# Changing a nanobody against an Mrr-like domain protein

The target is a bacterial restriction system protein, an Mrr-like N-terminal domain-containing protein.

Target sequence: MAIPDFQSTMLPLLQFAGDGKEHSLRESIDALADHFRLTEAERKELLPSGYQPILDNRVSWARTYLTRAGLLKSTRRGHYAIADLGRQVLAENPDRLSTRFLMQFEAFREFHTTRRDRSASESVATEEKENQSITPEESLESAYERLREELANEILQQVKAMS

Starting nanobody binder, numbered sequentially: QVQLQESGGGLVQAGGSLRLSCAAAGRTSSIISMGWFRQAPGKEREFVGTMNWDDDDTYYADSVKGRFIISRDNAKNTVYLQMNSLKPEDTAVYYCAALVRLPGSILQRYYWGQGTQVTVSS

Here is the predicted structure of the unmutated complex.
């Protein structure tokens, strides 16, 4: 019933690519929505900004993480296929893929460290906090919504003071 | 459940050829692909090649492309690995692997054979 979190989409996404064929991101989102038995309402549920569906955003980042870890490879714009390393990971029959699991791959450590360094001014959180189930866009949306609320409250106070 | 049985391993001189076979038994109708992985002493198991059961498309690791050929027989429950132009670095235990679809989902599980030793002498 609930929309799967970002980390919960990684293993099914890698499994979907297991046939070795080239797949599009849209194709993959639809397959995962079917796998998780999401309702039409859940498939269409948007980020707070209204910019894109929550599932679409989470699967897109799962594809990015798997690609940066070397488990998927980009074939052309918007398309990907499983890489040899991805086949090797699937062959171990893992129960779950997580950000912590991806840290074993050097390319992913470099990607993850660079992204974390660029956001370090906001938090001294441990890697365990960064293993949580939100995407960068979800983080940004939360911050933007808080700013919007603060601005709306300031405007409301100014209107009350004028009357 | 899928059970896999490899055969055909052995000792061969560099430049030689060897053919491995793998027969599948059990719930073979759910097989998505069959293929081969290998593990040399002291190394991680690595992908060699696979054949998709629905369209016979094949995929190979770069290290074996052009030298190894995967095929299947008409019964479609047996896959072969024809290994040509063998090199000492091809020495490994070769494992047959089948990727099998779990009922009612995109979830998949690998099933493994026991492995067969291939030794390429220089």

Every structure and every shift in binding here comes from computation, not measurement.

## I to F at position 106, R to S at position 109

Could these CDR3 changes give the binder a tighter predicted hold?

Result: No, a far looser one. The binder's I106 rests against target P12, L32 and H35; the bulkier F106 trades L32 for F16. S109 hydrogen-bonds to target N93, where R109 packed. Either change could be responsible, and the starting sequence remains the working design.

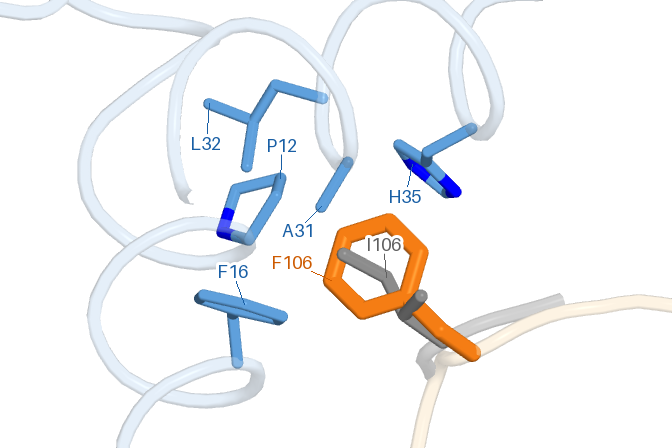
I to F at position 106 near target P12, F16, L32 and H35, with the old side chain gray, the new orange and target residues blue. Throughout, dashed lines are the polar contacts of just the one model drawn; the text follows the consensus of the predictions, so the two can differ.

## R to T at position 109, Y to N at position 110

Suppose both CDR3 changes were present. Would the modelled binder be poorer?

Result: Yes, far poorer. In the working design, R109 lies against target N93, while Y110 covers target L90 and A91 and makes a backbone hydrogen bond to N93. The mutant cannot be placed reliably, so its contacts offer no explanation.

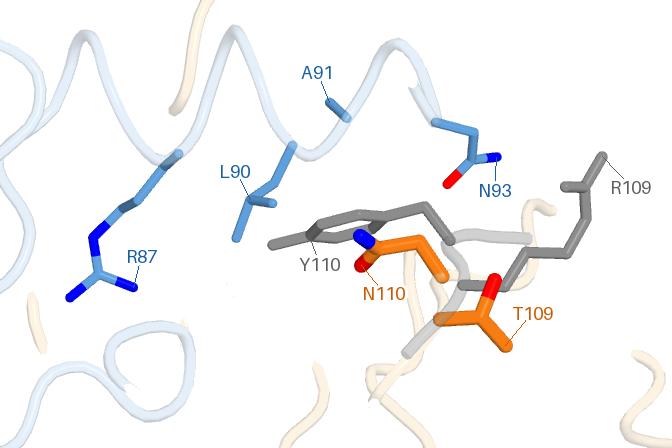
The changes at positions 109 and 110, with target R87, L90, A91 and N93.

## Y to W at position 110

If this were the only difference from the working design, would predicted binding remain the same?

Result: No, it would decrease. W110 keeps the tyrosine's contacts, but the binder's framework residue F37 loses touch with target R87 and Q88. The larger ring may disturb how the neighbouring framework sits.

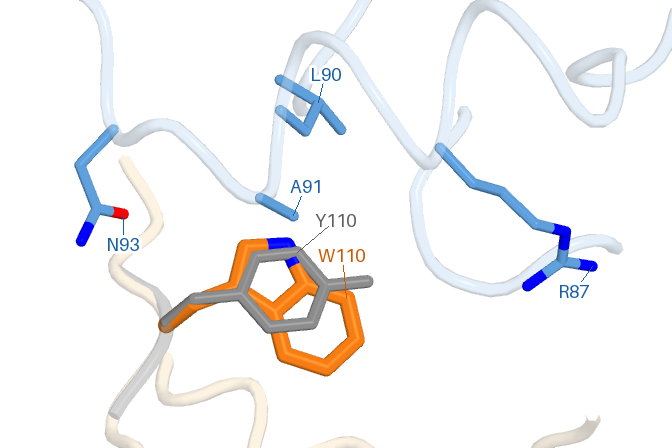
Y to W at position 110, beside target R87, L90, A91 and N93.

## Y to F at position 110

Assess whether removing this hydroxyl damages predicted binding.

Result: It does; binding suffers. F110 still covers target L90 and A91 and keeps the backbone bond to N93, so the contacts do not explain the loss. Tyrosine's polar tip may suit these surroundings better than a bare ring.

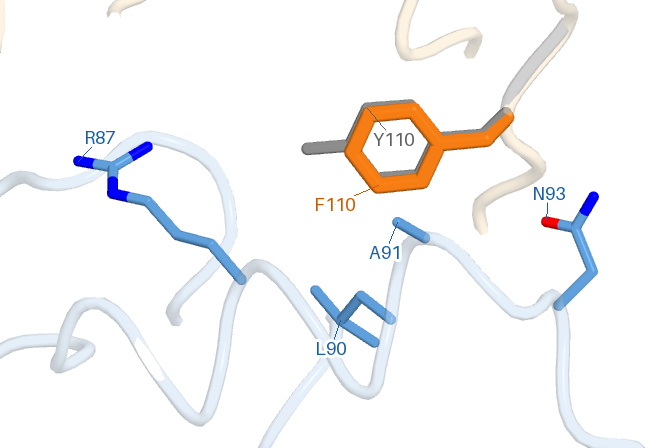
Y to F at position 110, beside target R87, L90, A91 and N93.

## I to Q at position 106, Y to Q at position 110

Could these two glutamines tighten the predicted hold?

Result: No, it is far looser, and the mutant has no dependable placement. Flexible amides replace side chains that covered target P12, L32 and H35 at one spot and L90 and A91 at another. Losing both nonpolar contacts together may be too costly.

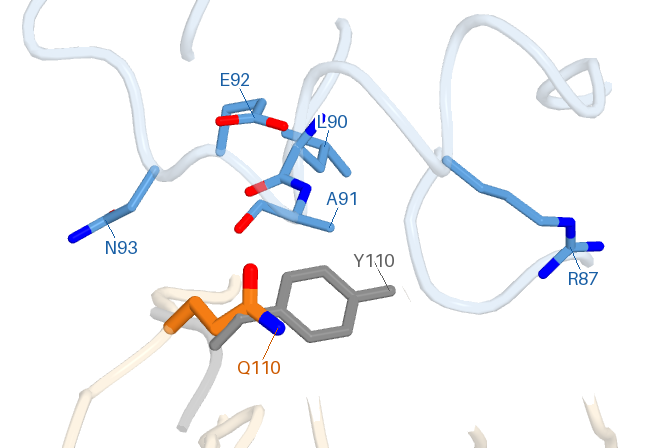
Y to Q at position 110, near target L90, A91, E92 and N93.

## S to T at position 33, S to G at position 105

Suppose the binder carried this pair. Would it be a poorer binder in the prediction?

Result: No, a better one, and it becomes the working design. In CDR1, S33 had no consistent contact, whereas T33 brushes target G18 and D19. In CDR3, G105 gives up serine's faint touch on target H35. Threonine's extra methyl or glycine's backbone freedom might help, but such light contacts cannot settle which.

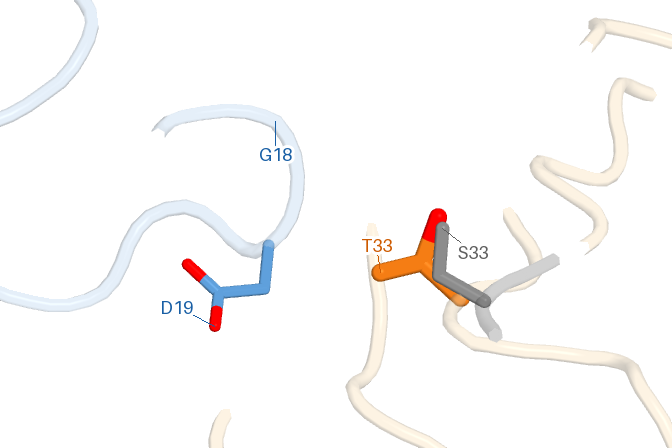
S to T at position 33, beside target G18 and D19.

## L to H at position 99, Y to W at position 110

With only these CDR3 differences, would computed binding stay the same?

Result: No, it would decrease. The more polar H99 sits on target G18 as leucine did, and W110 keeps the tyrosine's contacts, but the binder's Q108 loses its backbone bond to target Q15. Tryptophan already fared worse alone, so histidine's effect is unclear.

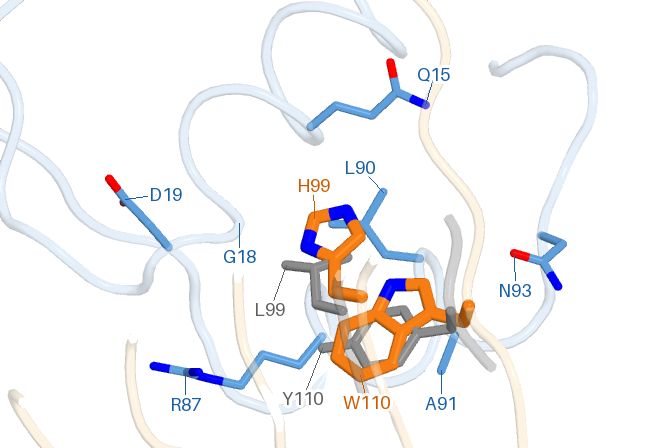
The changes at positions 99 and 110, with target residues including G18, L90, A91 and N93.

## N to I at position 52, Y to K at position 59

Assess whether these CDR2 changes damage modelled binding.

Result: They don't; binding is stable, and the working design stays. I52 exchanges a hydrogen bond to the backbone of target D19 for packing against G20 and K21. K59 only grazes target G20 and R87, where tyrosine packed, and the binder's D55 loses its salt bridge to K21. The new packing may offset these losses.

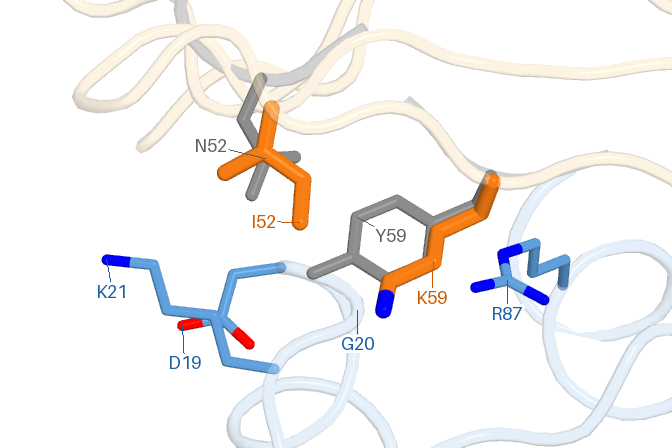
The changes at positions 52 and 59, with target D19, G20, K21 and R87.

## D to W at position 54, R to A at position 109

Could this pair give the binder a tighter predicted hold?

Result: No, a looser one. In CDR2, W54 gives up a salt bridge to target K21 and finds no lasting contact, although the binder's D57 now pairs with that lysine. The short A109 hardly reaches target N93. Either lost contact could matter.

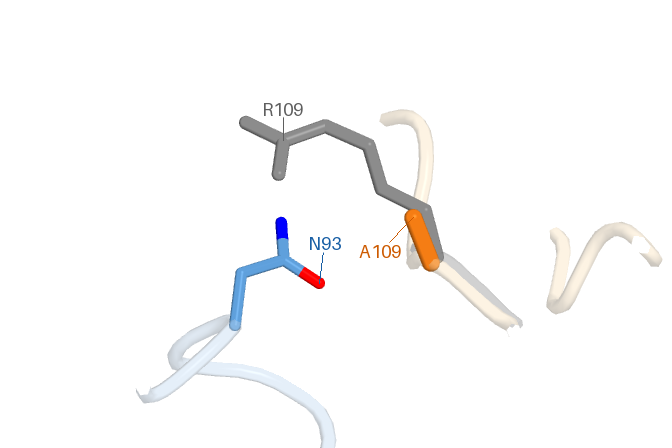
R to A at position 109, beside target N93.

## I to V at position 106, L to A at position 107

Suppose both CDR3 side chains were shortened this way. Would the modelled binder be poorer?

Result: No, a better one, which becomes the working design. By now I106 touches target P12, F16, L32 and H35. V106 lets go of L32, keeps the rest and adds a backbone hydrogen bond to H35. A107 only skims target Q15 and H35, where leucine pressed on H35. Less bulk may let the loop settle closer to these helical residues.

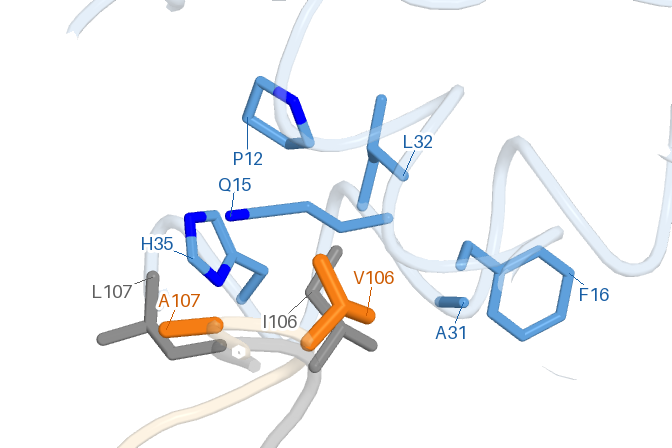
The changes at positions 106 and 107, with target P12, Q15, F16, L32 and H35.

## D to Y at position 55, Y to R at position 110

If these were the only differences, would predicted binding remain the same?

Result: No, it would fall sharply, with no trustworthy pose. Y55 removes a CDR2 charge that paired with target K21, and R110 brings a charge to the position covering target L90 and A91. Both are plausible costs.

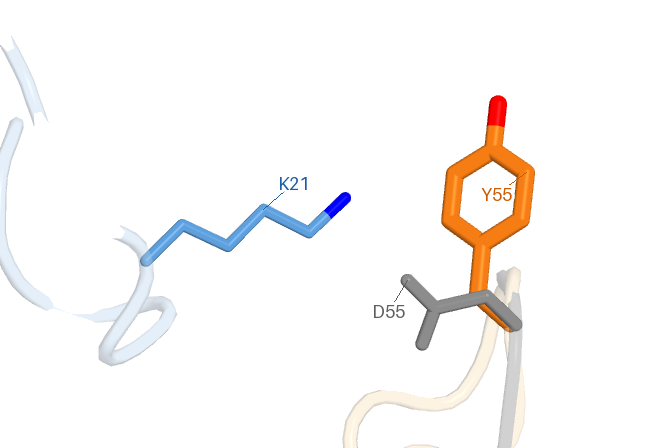
D to Y at position 55 near target K21, with the mutant overlaid on the earlier design's pose.

## Y to R at position 59, Y to L at position 110

Assess whether replacing both tyrosines damages predicted binding.

Result: It does, severely, and the mutant's placement is uncertain. Y59 lay against target G20, and Y110 against L90 and A91. Arginine might be repelled by nearby target R87, or leucine might fit poorly, but neither idea can be checked here.

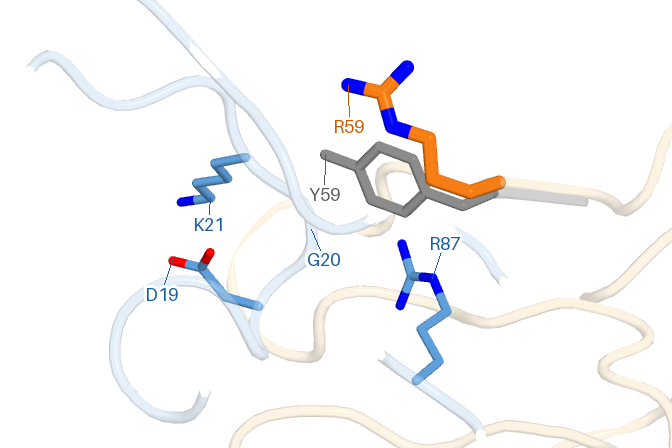
Y to R at position 59 near target G20 and R87, with the mutant overlaid on the earlier design's pose.

## G to L at position 105, Y to F at position 110

Could these CDR3 changes tighten the computed hold?

Result: No, it is far looser. G105 now grazes target H35, but L105 makes no regular contact, and the binder's V106 loses its backbone bond to H35. F110 keeps the tyrosine's contacts. Phenylalanine alone cost less in an earlier design, suggesting that leucine adds harm, perhaps by restricting the loop.

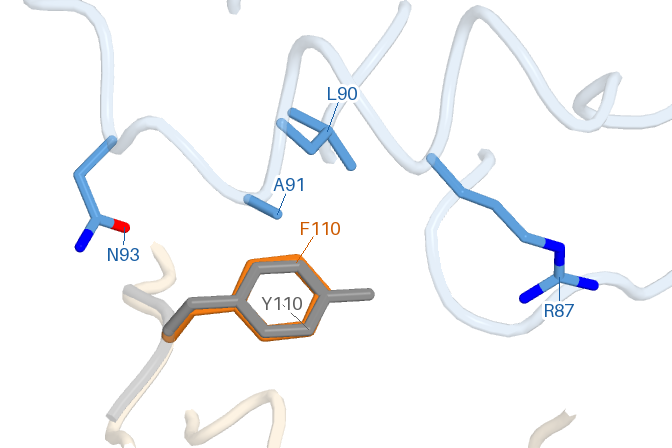
Y to F at position 110, with target R87, L90, A91 and N93.

## Y to L at position 59, V to I at position 106

Suppose these two changes were present. Would the predicted binder be poorer?

Result: Yes, far poorer. L59 still meets target G20. I106 retains valine's packing on target P12, F16 and H35, but the backbone bond to H35 disappears. That fits a preference for the smaller side chain, though losing Y59 may also contribute.

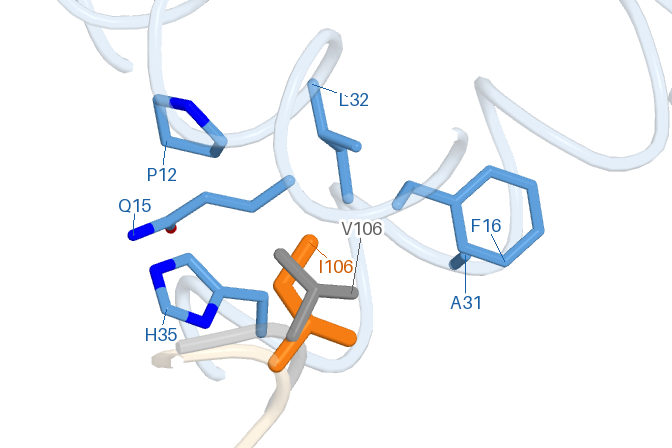
V to I at position 106, among target P12, F16, L32 and H35.

## Y to N at position 110

If this were the only difference, would modelled binding remain the same?

Result: Yes, about the same, so the working design keeps tyrosine. N110 leaves target L90 but still touches A91, hydrogen-bonds to its backbone and retains the bond to N93. The binder's Y59 gains a bond to the backbone of target G20, while Q108 loses its backbone bond to target Q15.

Polar contacts can apparently stand in for the ring. The earlier loss with N110 may therefore reflect T109, the combination or the different background.

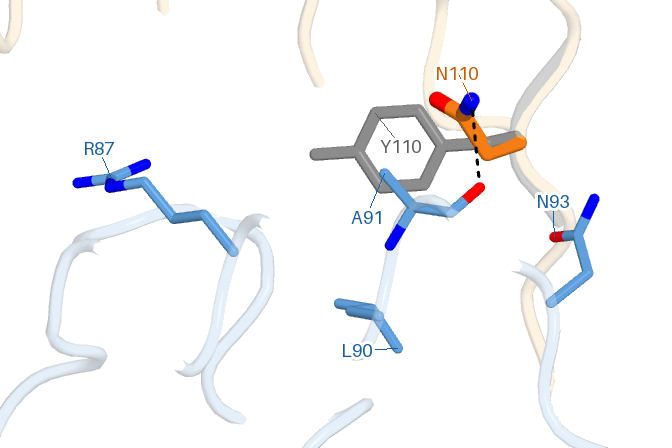
Y to N at position 110, beside target R87, L90, A91 and N93.

## I to F at position 32

Assess whether this CDR1 change damages predicted binding.

Result: It does; binding suffers. I32 now rests on target D19, and F32 does too, so the contacts give no clear reason. A large ring may fit awkwardly beside this charged loop residue.

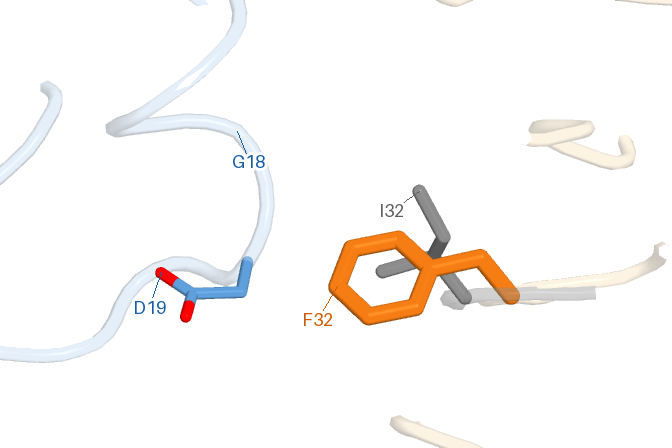
I to F at position 32, beside target G18 and D19.

## Q to T at position 108

Could this CDR3 change give the binder a tighter predicted hold?

Result: Yes, a tighter hold, and the mutant becomes the working design. Q108 packed on target Q15 and bonded to its backbone. T108 gives up both, keeping the hydrogen bond from its own backbone to Q15, while the binder's V106 gains contact with target A31. The shorter, branched side chain may seat the loop better.

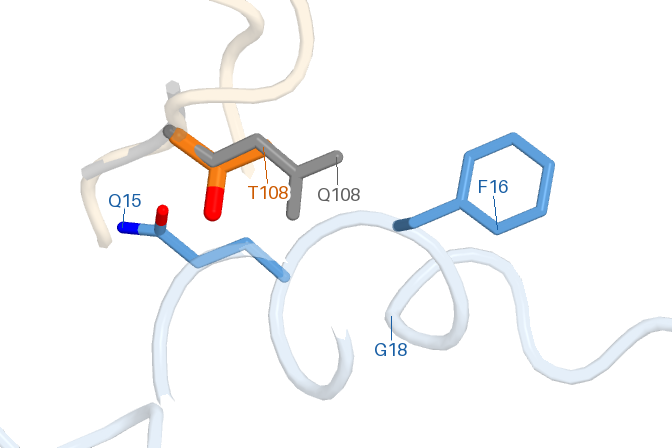
Q to T at position 108, beside target Q15, F16 and G18.

## The final design and the target's preferences

The best design overall carries T33, G105, V106, A107 and T108. It is predicted to bind far better than the start, with a confidently modelled interface.

Final sequence: QVQLQESGGGLVQAGGSLRLSCAAAGRTSSIITMGWFRQAPGKEREFVGTMNWDDDDTYYADSVKGRFIISRDNAKNTVYLQMNSLKPEDTAVYYCAALVRLPGGVATRYYWGQGTQVTVSS

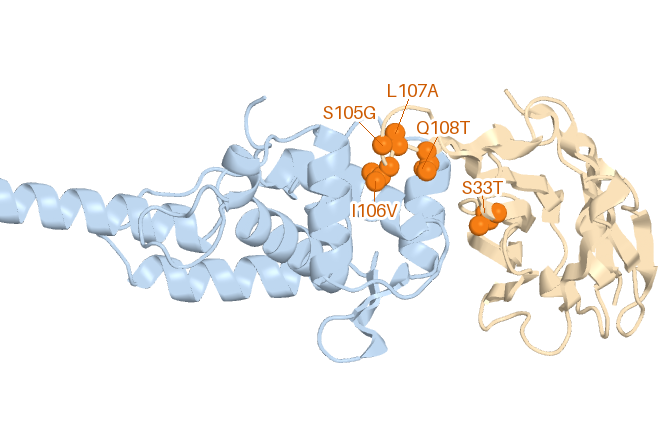
The final complex, with the target pale blue, the binder pale orange and the changed side chains as orange spheres.

The predictions favor a compact CDR3 against target P12, Q15, F16, A31 and H35. Valine at 106 supplies nonpolar packing and a backbone bond, flanked by glycine and alanine, and threonine at 108 keeps a backbone bond to Q15. Of these, only threonine was introduced alone. Mutants with larger residues at 105 or 106 fare poorly, always alongside another change.

Against target L90, A91 and N93, the predictions favor tyrosine at 110, tolerate asparagine and disfavor phenylalanine and tryptophan. Every mutant replacing R109 is also worse, though none isolates it. The binder's framework aromatics F37, F47 and W112 cover the helix from target D84 to A91 and remain untested.

At target G18 to K21, the final model uses binder I32, L99 and Y59 for packing, N52 for a hydrogen bond, and D54 and D55 for salt bridges. Positions 52 and 59 tolerate one joint replacement, but the predictions favor keeping the acidic residues near K21 and avoiding phenylalanine at 32.